Side-chain replacements in a minibinder against a coiled coil hairpin protein

The target was the CT398-like coiled coil hairpin domain-containing protein from Micrococcaceae.

Target sequence: MVTATREHQELLLEIQDLISSVAQWRREHDAVATAERVRQARADAIQARAERDDELRQLDVLNRSVADLENAIAELATDIDVKEEQLLAGVEPRSEADRLARMLDILRERRSTLEETLVDTAEEREEKRADAQAAERVLSAAVAENQAAQVYVRDTRASLVERTNAAEAQRQEASAKLAPELLELFEKLVAEHGVGVARLDNDTCTATGLPLNPQELEHIRALGEEELAFCPQTGIILVRERGA

Starting binder sequence: MTKKEQLEAILDQLHARFDEYFDDNIPGNDELMEKMLIAQELYFEASDALEDDAPDEKMQDIIDRIKAHLKS

Nothing was measured in a laboratory: every structure and outcome here was a computed prediction.

Round 1. The starting binder, as first parent, received D to T at position 23 and E to Y at position 34. D23, in helix 1, had no stable partner, while E34, in helix 2, formed a salt bridge with target R49. Predicted binding deteriorated. T23 stayed unengaged and Y34 lay against R49, so trading a charge pair for simple packing may have been the cost.

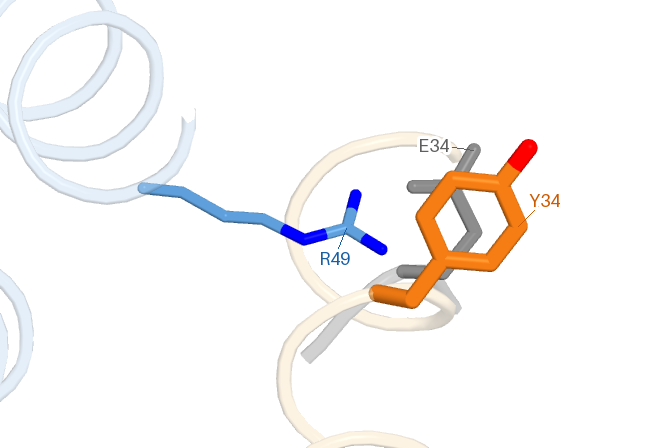
E to Y at position 34 beside target R49, with the old side chain gray, the new one orange and the target blue. Dashes in these pictures mark polar contacts in a single prediction; the text goes by what most predictions agree on, which may be fewer bonds.

Round 2. The replacements were H to Q at position 15 and Q to E at position 40. H15, in helix 1, rested on target V153 and R154; Q40, in helix 2, touched target R42 and hydrogen-bonded to N146 and Q150. With these changes, affinity was expected to fall sharply. The variant could not be placed reliably. Glutamate lacks glutamine's hydrogen-bond donor, which might have mattered, but either replacement could have been responsible.

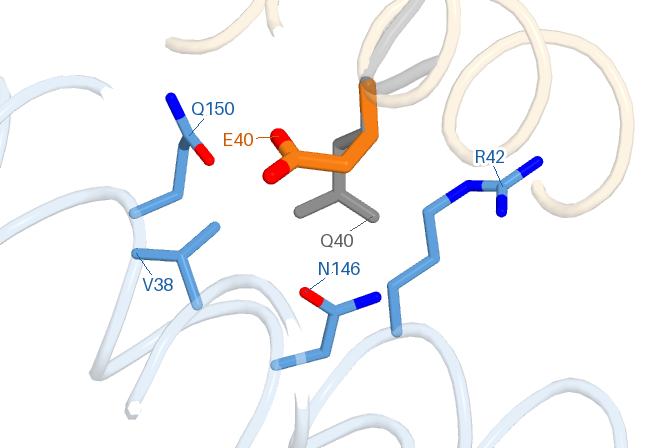
Q to E at position 40, overlaid on the parent's pose, with target V38, R42, N146 and Q150.

Round 3. M to I at position 33 was paired with Q to A at position 40. From helix 2, M33 reached target R49, L139 and V143, while Q40 bonded to target N146 and Q150. Together, the replacements appeared to disfavor modelled binding strongly. No dependable arrangement emerged to explain this, though alanine's methyl group cannot supply glutamine's hydrogen bonds.

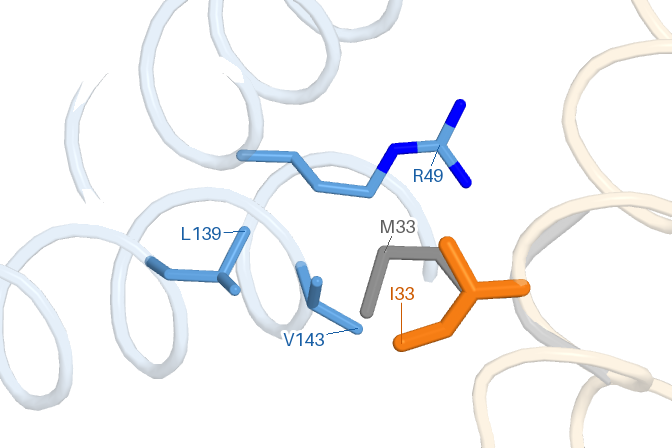
M to I at position 33, overlaid on the parent's pose, with target R49, L139 and V143.

Round 4. Helix 1 received F to H at position 18 and F to Q at position 22. Both rings had leaned on target Q150, and F22 also on Q147. Predicted binding remained comparable, and the parent was kept. H18 hydrogen-bonded to Q150, while Q22 touched target V151 and bonded to R154 and the Q150 backbone. Binder Y21 and D24 gained backbone hydrogen bonds with Q147. Polar contacts apparently compensated for the aromatic packing.

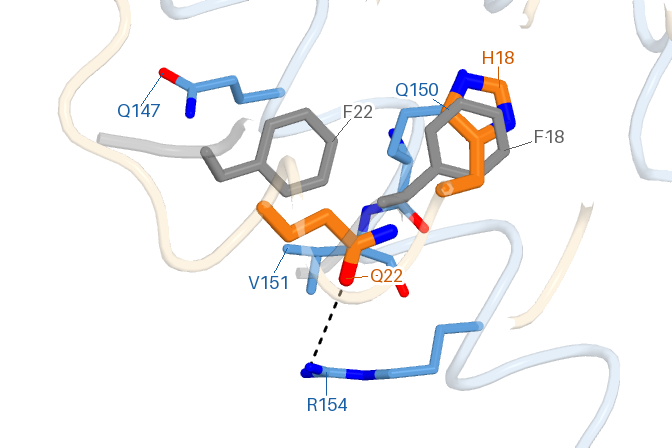
F to Q at position 22 and F to H at position 18, with target Q147, Q150, V151 and R154.

Round 5. F to H at position 18 came with Q to H at position 40. Both old residues met target Q150, and Q40 also reached R42 and N146. Affinity was predicted to drop steeply, and the binder's placement became uncertain. Since H18 had been tolerated in round 4, suspicion fell on position 40, where a rigid ring may not reproduce the reach of a flexible amide.

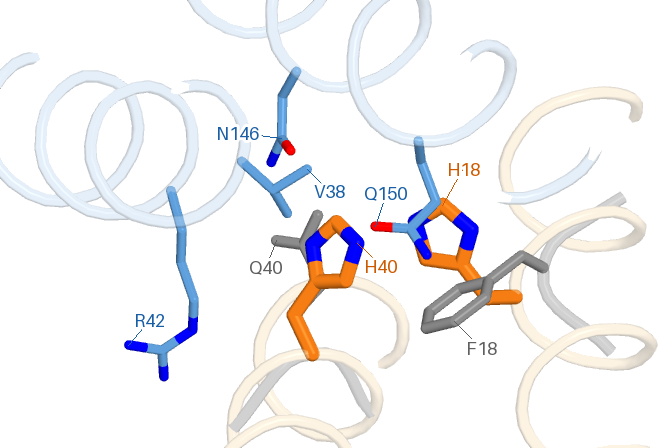
Q to H at position 40 and F to H at position 18, overlaid on the parent's pose, with target V38, R42, N146 and Q150.

Round 6. M to I at position 33 was combined with Q to E at position 40, altering the residues facing target L139 and V143, and N146 and Q150, respectively. The pair appeared to disfavor computed binding heavily. Again there was no trustworthy structure to inspect. Every severe loss so far had involved binder Q40, though always alongside another replacement.

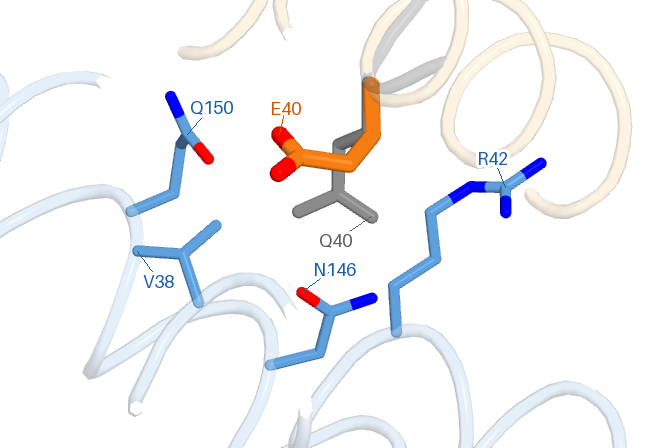
Q to E at position 40, superimposed on the parent's pose, near target V38, R42, N146 and Q150.

Round 7. Helix 2 received D to N at position 30 and M to I at position 33. D30 formed a salt bridge with target R52, close to the like-charged D53, and M33 spanned target R49, L139 and V143. Modelled binding weakened. N30 held R52 through a hydrogen bond, and I33 reached only V143. The lost charge, the shorter reach of branched isoleucine, or both probably contributed.

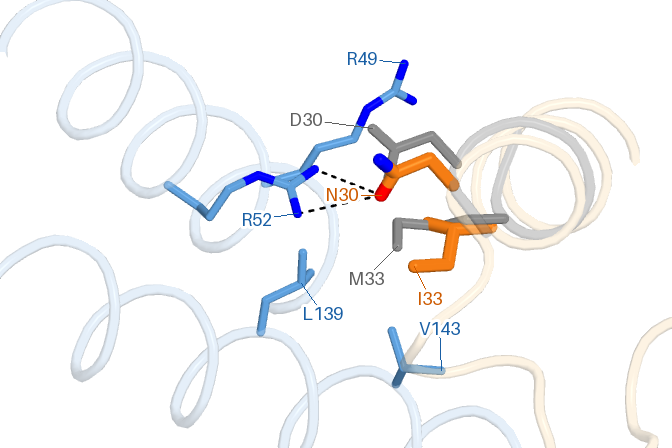
M to I at position 33 and D to N at position 30, with target R49, R52, L139 and V143.

Round 8. The replacements were D to Q at position 24, in the loop, and E to R at position 51, in helix 2. Neither old residue touched the target consistently. Affinity was expected to increase, and this variant became the parent. Q24 remained free, while R51 settled against target T34. Binder P27, M33 and Y43 gained contact with target L139, A45 and V153, respectively, although M33 left V143. Arginine's long side chain may have extended the interface, but neither replacement was tested alone.

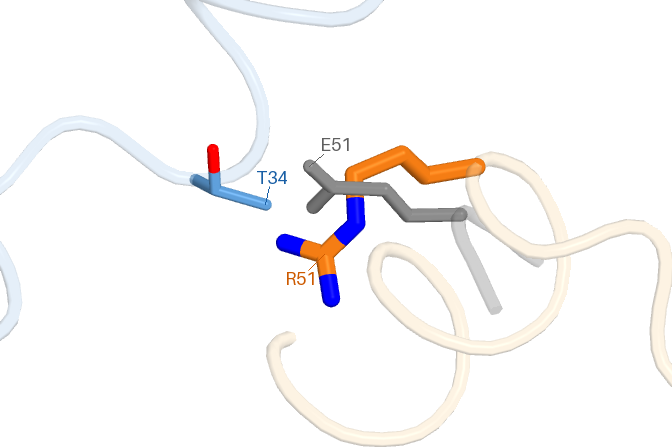
E to R at position 51, with target T34.

Round 9. The new parent received Y to V at position 43 and R to F at position 51, both in helix 2. Y43 had rested on target A33 and V153, and R51 on T34. Jointly, the changes appeared highly unfavorable to predicted binding. The binder shifted: F51 met target R26, H29, V161 and T164, V43 only grazed Q150, and binder F22 and P27 lost some packing. The new ring may have drawn the binder toward another patch at the expense of existing contacts.

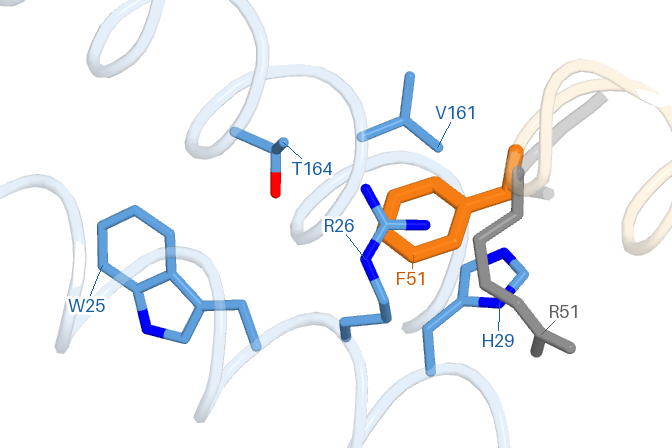
R to F at position 51, with the parent overlaid on the new pose, near target W25, R26, H29, V161 and T164.

Round 10. L to Q at position 37 accompanied Y to F at position 43. L37, in helix 2, lay against target R42 and I46 and made a backbone hydrogen bond with R42; Y43 touched target A33 and V153. Computed binding deteriorated. The binder sat differently, with Q37 unengaged and F43 against target E136. Polar glutamine plausibly suited the greasy I46 less well than leucine, although the lost tyrosine hydroxyl could also have mattered.

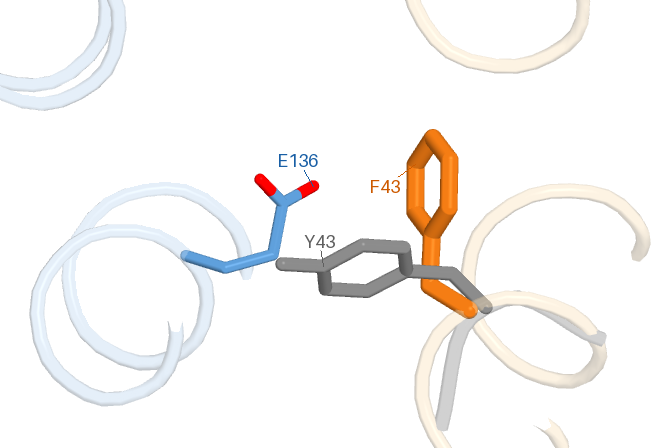
Y to F at position 43, with the parent overlaid on the new pose, beside target E136.

Round 11. Helix 1 received F to I at position 18 and F to I at position 22. F18 had touched target Q150, and F22 had covered N146, Q147 and Q150. Affinity was predicted to rise, and both replacements were carried forward. In a shifted pose, I18 retained Q150, while I22 fitted among target Q147, Q150, V151 and R154 and made a backbone hydrogen bond with Q147, as did binder Q24. Binder D23 took over the R154 salt bridge from D19. Smaller nonpolar side chains probably let the helices sit together more comfortably.

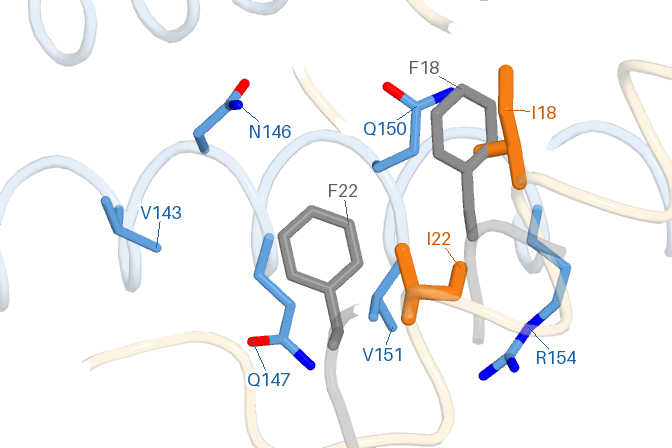
F to I at positions 22 and 18, with target V143, N146, Q147, Q150, V151 and R154.

Round 12. The replacement was P to T at position 27, a loop residue lying against target S140, V143 and A144. Taken on its own, it appeared neutral for predicted binding and was not kept. T27 merely brushed S140 and V143. Hydrogen bonds from binder I26 to target Q147 and binder Q40 to target Q150 disappeared, while binder M36 gained packing against target N146. The contacts did not clearly explain why these losses were tolerated.

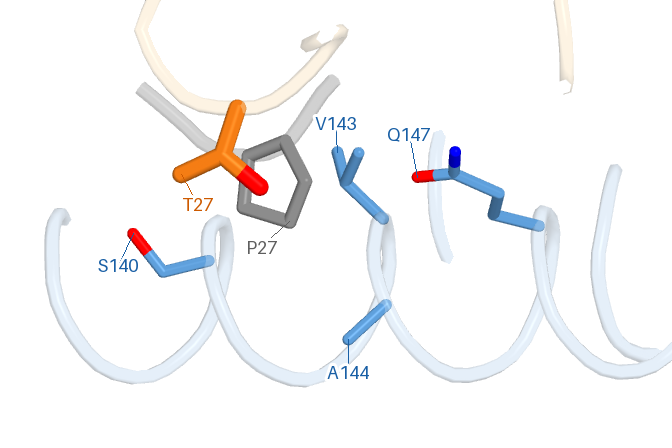
P to T at position 27, with target S140, V143, A144 and Q147.

Round 13. Y to V at position 43 was made alone; in this parent, Y43 leaned on target A33 and T34. Predicted binding improved, giving a new parent. V43 scarcely reached those loop residues, binder Q40 exchanged its hydrogen bond to target Q150 for packing, and binder H15 lost a hydrogen bond to target R157. These contacts offered no obvious explanation, though removing bulk may have eased the fit. The loss in round 9 thus probably reflected F51 or the different parent.

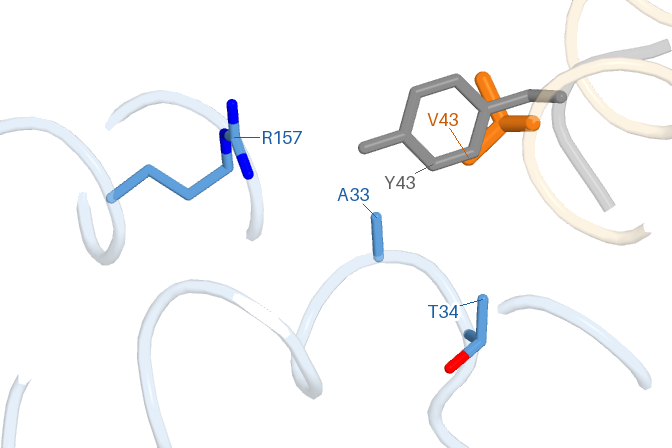
Y to V at position 43, with target A33, T34 and R157.

Round 14. I to V at position 18 was paired with F to Y at position 44. I18 touched target Q150, and F44, in helix 2, nestled among target T34, V38, R39 and R42. Affinity was expected to stay put, and the parent stood. V18 still reached Q150, and Y44 kept the ring's partners except V38, suggesting that both conservative changes preserved enough packing.

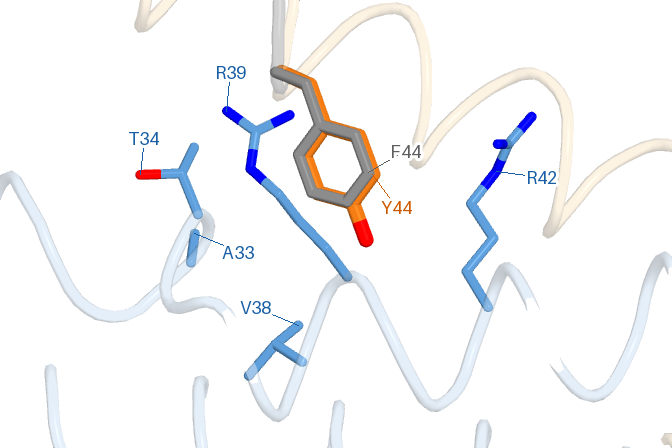
F to Y at position 44, with target A33, T34, V38, R39 and R42.

Round 15. F to Y at position 44 was then tried singly, adding a hydroxyl to the ring that met target T34, V38, R39 and R42. By itself, it appeared neutral for modelled binding, so F44 stayed. As in round 14, the V38 contact and the backbone hydrogen bond between binder I26 and target Q147 were lost. Packing against the arginines, which either ring could provide, probably mattered more.

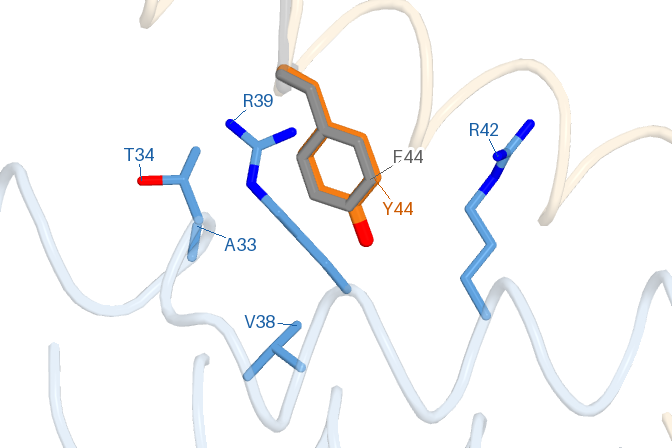
F to Y at position 44, shown among target A33, T34, V38, R39 and R42.

Round 16. The replacement was Q to L at position 40. In this parent, Q40 lay against target R42 and Q150 and hydrogen-bonded to N146. Predicted binding declined. L40 preserved the packing but not the hydrogen bond, and binder I22 and Q24 lost their contacts with target Q147. Because leucine is similar in size, this isolated change pointed to the value of glutamine's amide, consistent with the earlier variants carrying glutamate, alanine or histidine.

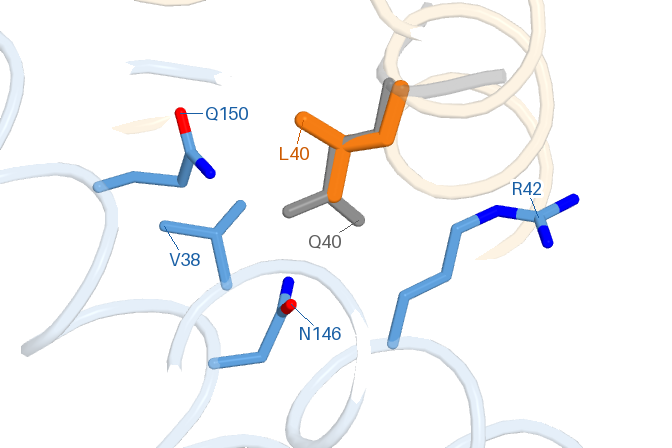
Q to L at position 40, with target V38, R42, N146 and Q150.

Round 17. H to E at position 15 came with D to Y at position 30. H15 rested on target R157, and D30 paired with target R52 near the like-charged E136. With these replacements, affinity was expected to decrease. E15 formed a salt bridge with R157, and Y30 bonded to E136 and touched target L139, but the R52 pairing vanished and binder I26 and P27 lost contacts. As in round 7, removing the charge at position 30 was a plausible but unisolated cause.

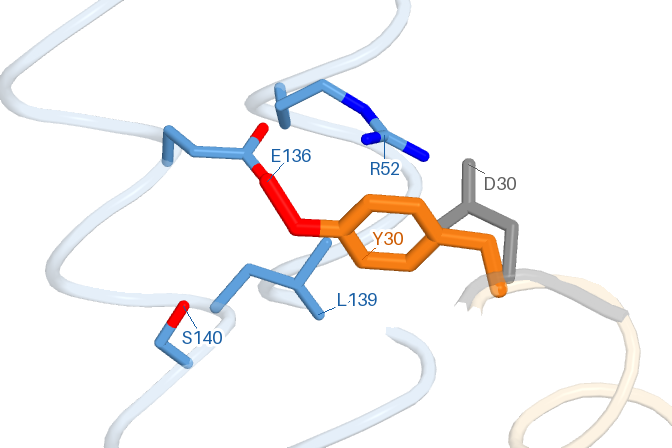
D to Y at position 30, with target R52, E136, L139 and S140.

Round 18. Helix 1 received D to R at position 12, where the aspartate only skimmed target R157. Taken alone, this charge reversal appeared neutral for computed binding, and the parent was retained. R12 found no lasting partner, suggesting that the position lay too far toward the edge for its charge to matter much.

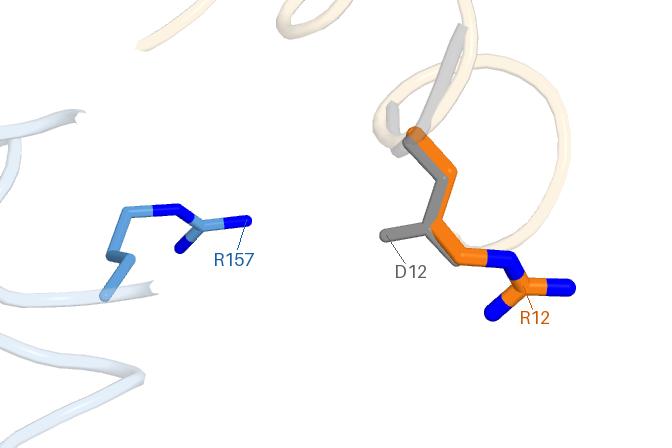
D to R at position 12, with target R157.

The best design overall came from round 13 and was predicted to bind far better than the start. It carried F to I at positions 18 and 22, D to Q at position 24, Y to V at position 43 and E to R at position 51.

Final binder sequence: MTKKEQLEAILDQLHARIDEYIDQNIPGNDELMEKMLIAQELVFEASDALRDDAPDEKMQDIIDRIKAHLKS

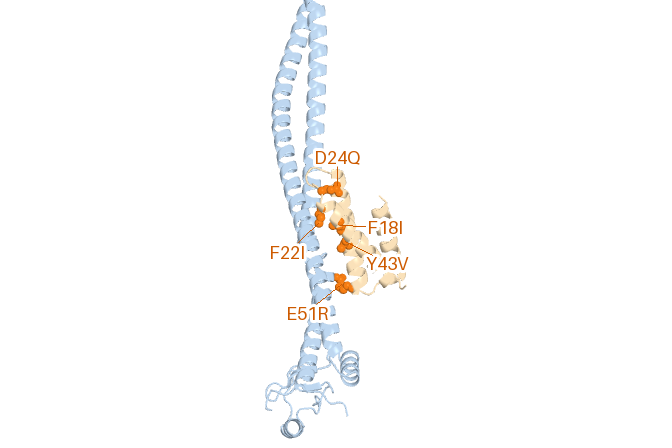
The whole final complex, with the target pale blue, the binder pale orange and side chains differing from the start as orange spheres.

For this target, the predictions favored a binder with glutamine at position 40, hydrogen-bonded to target N146 and flanked by nonpolar packing: long M33 against target L139 and V143, L37 against target I46, and either phenylalanine or tyrosine at position 44 against target R39 and R42. Acidic binder residues D23, D30, E34, E41 and D48 matched target R154, R52, R49, R42 and R39, respectively, although positions 41 and 48 were never varied.

The predictions also preferred paired isoleucines to phenylalanines at binder positions 18 and 22 and, in that setting, a small valine at 43. Q24 and R51 were favored as a pair, while positions 12 and 27 tolerated the changes tried. The clearest thing to avoid was replacing Q40. On the weaker evidence of paired replacements, the predictions also disfavored removing the acids at 30 or 34, shortening M33, making L37 polar or placing phenylalanine at 51.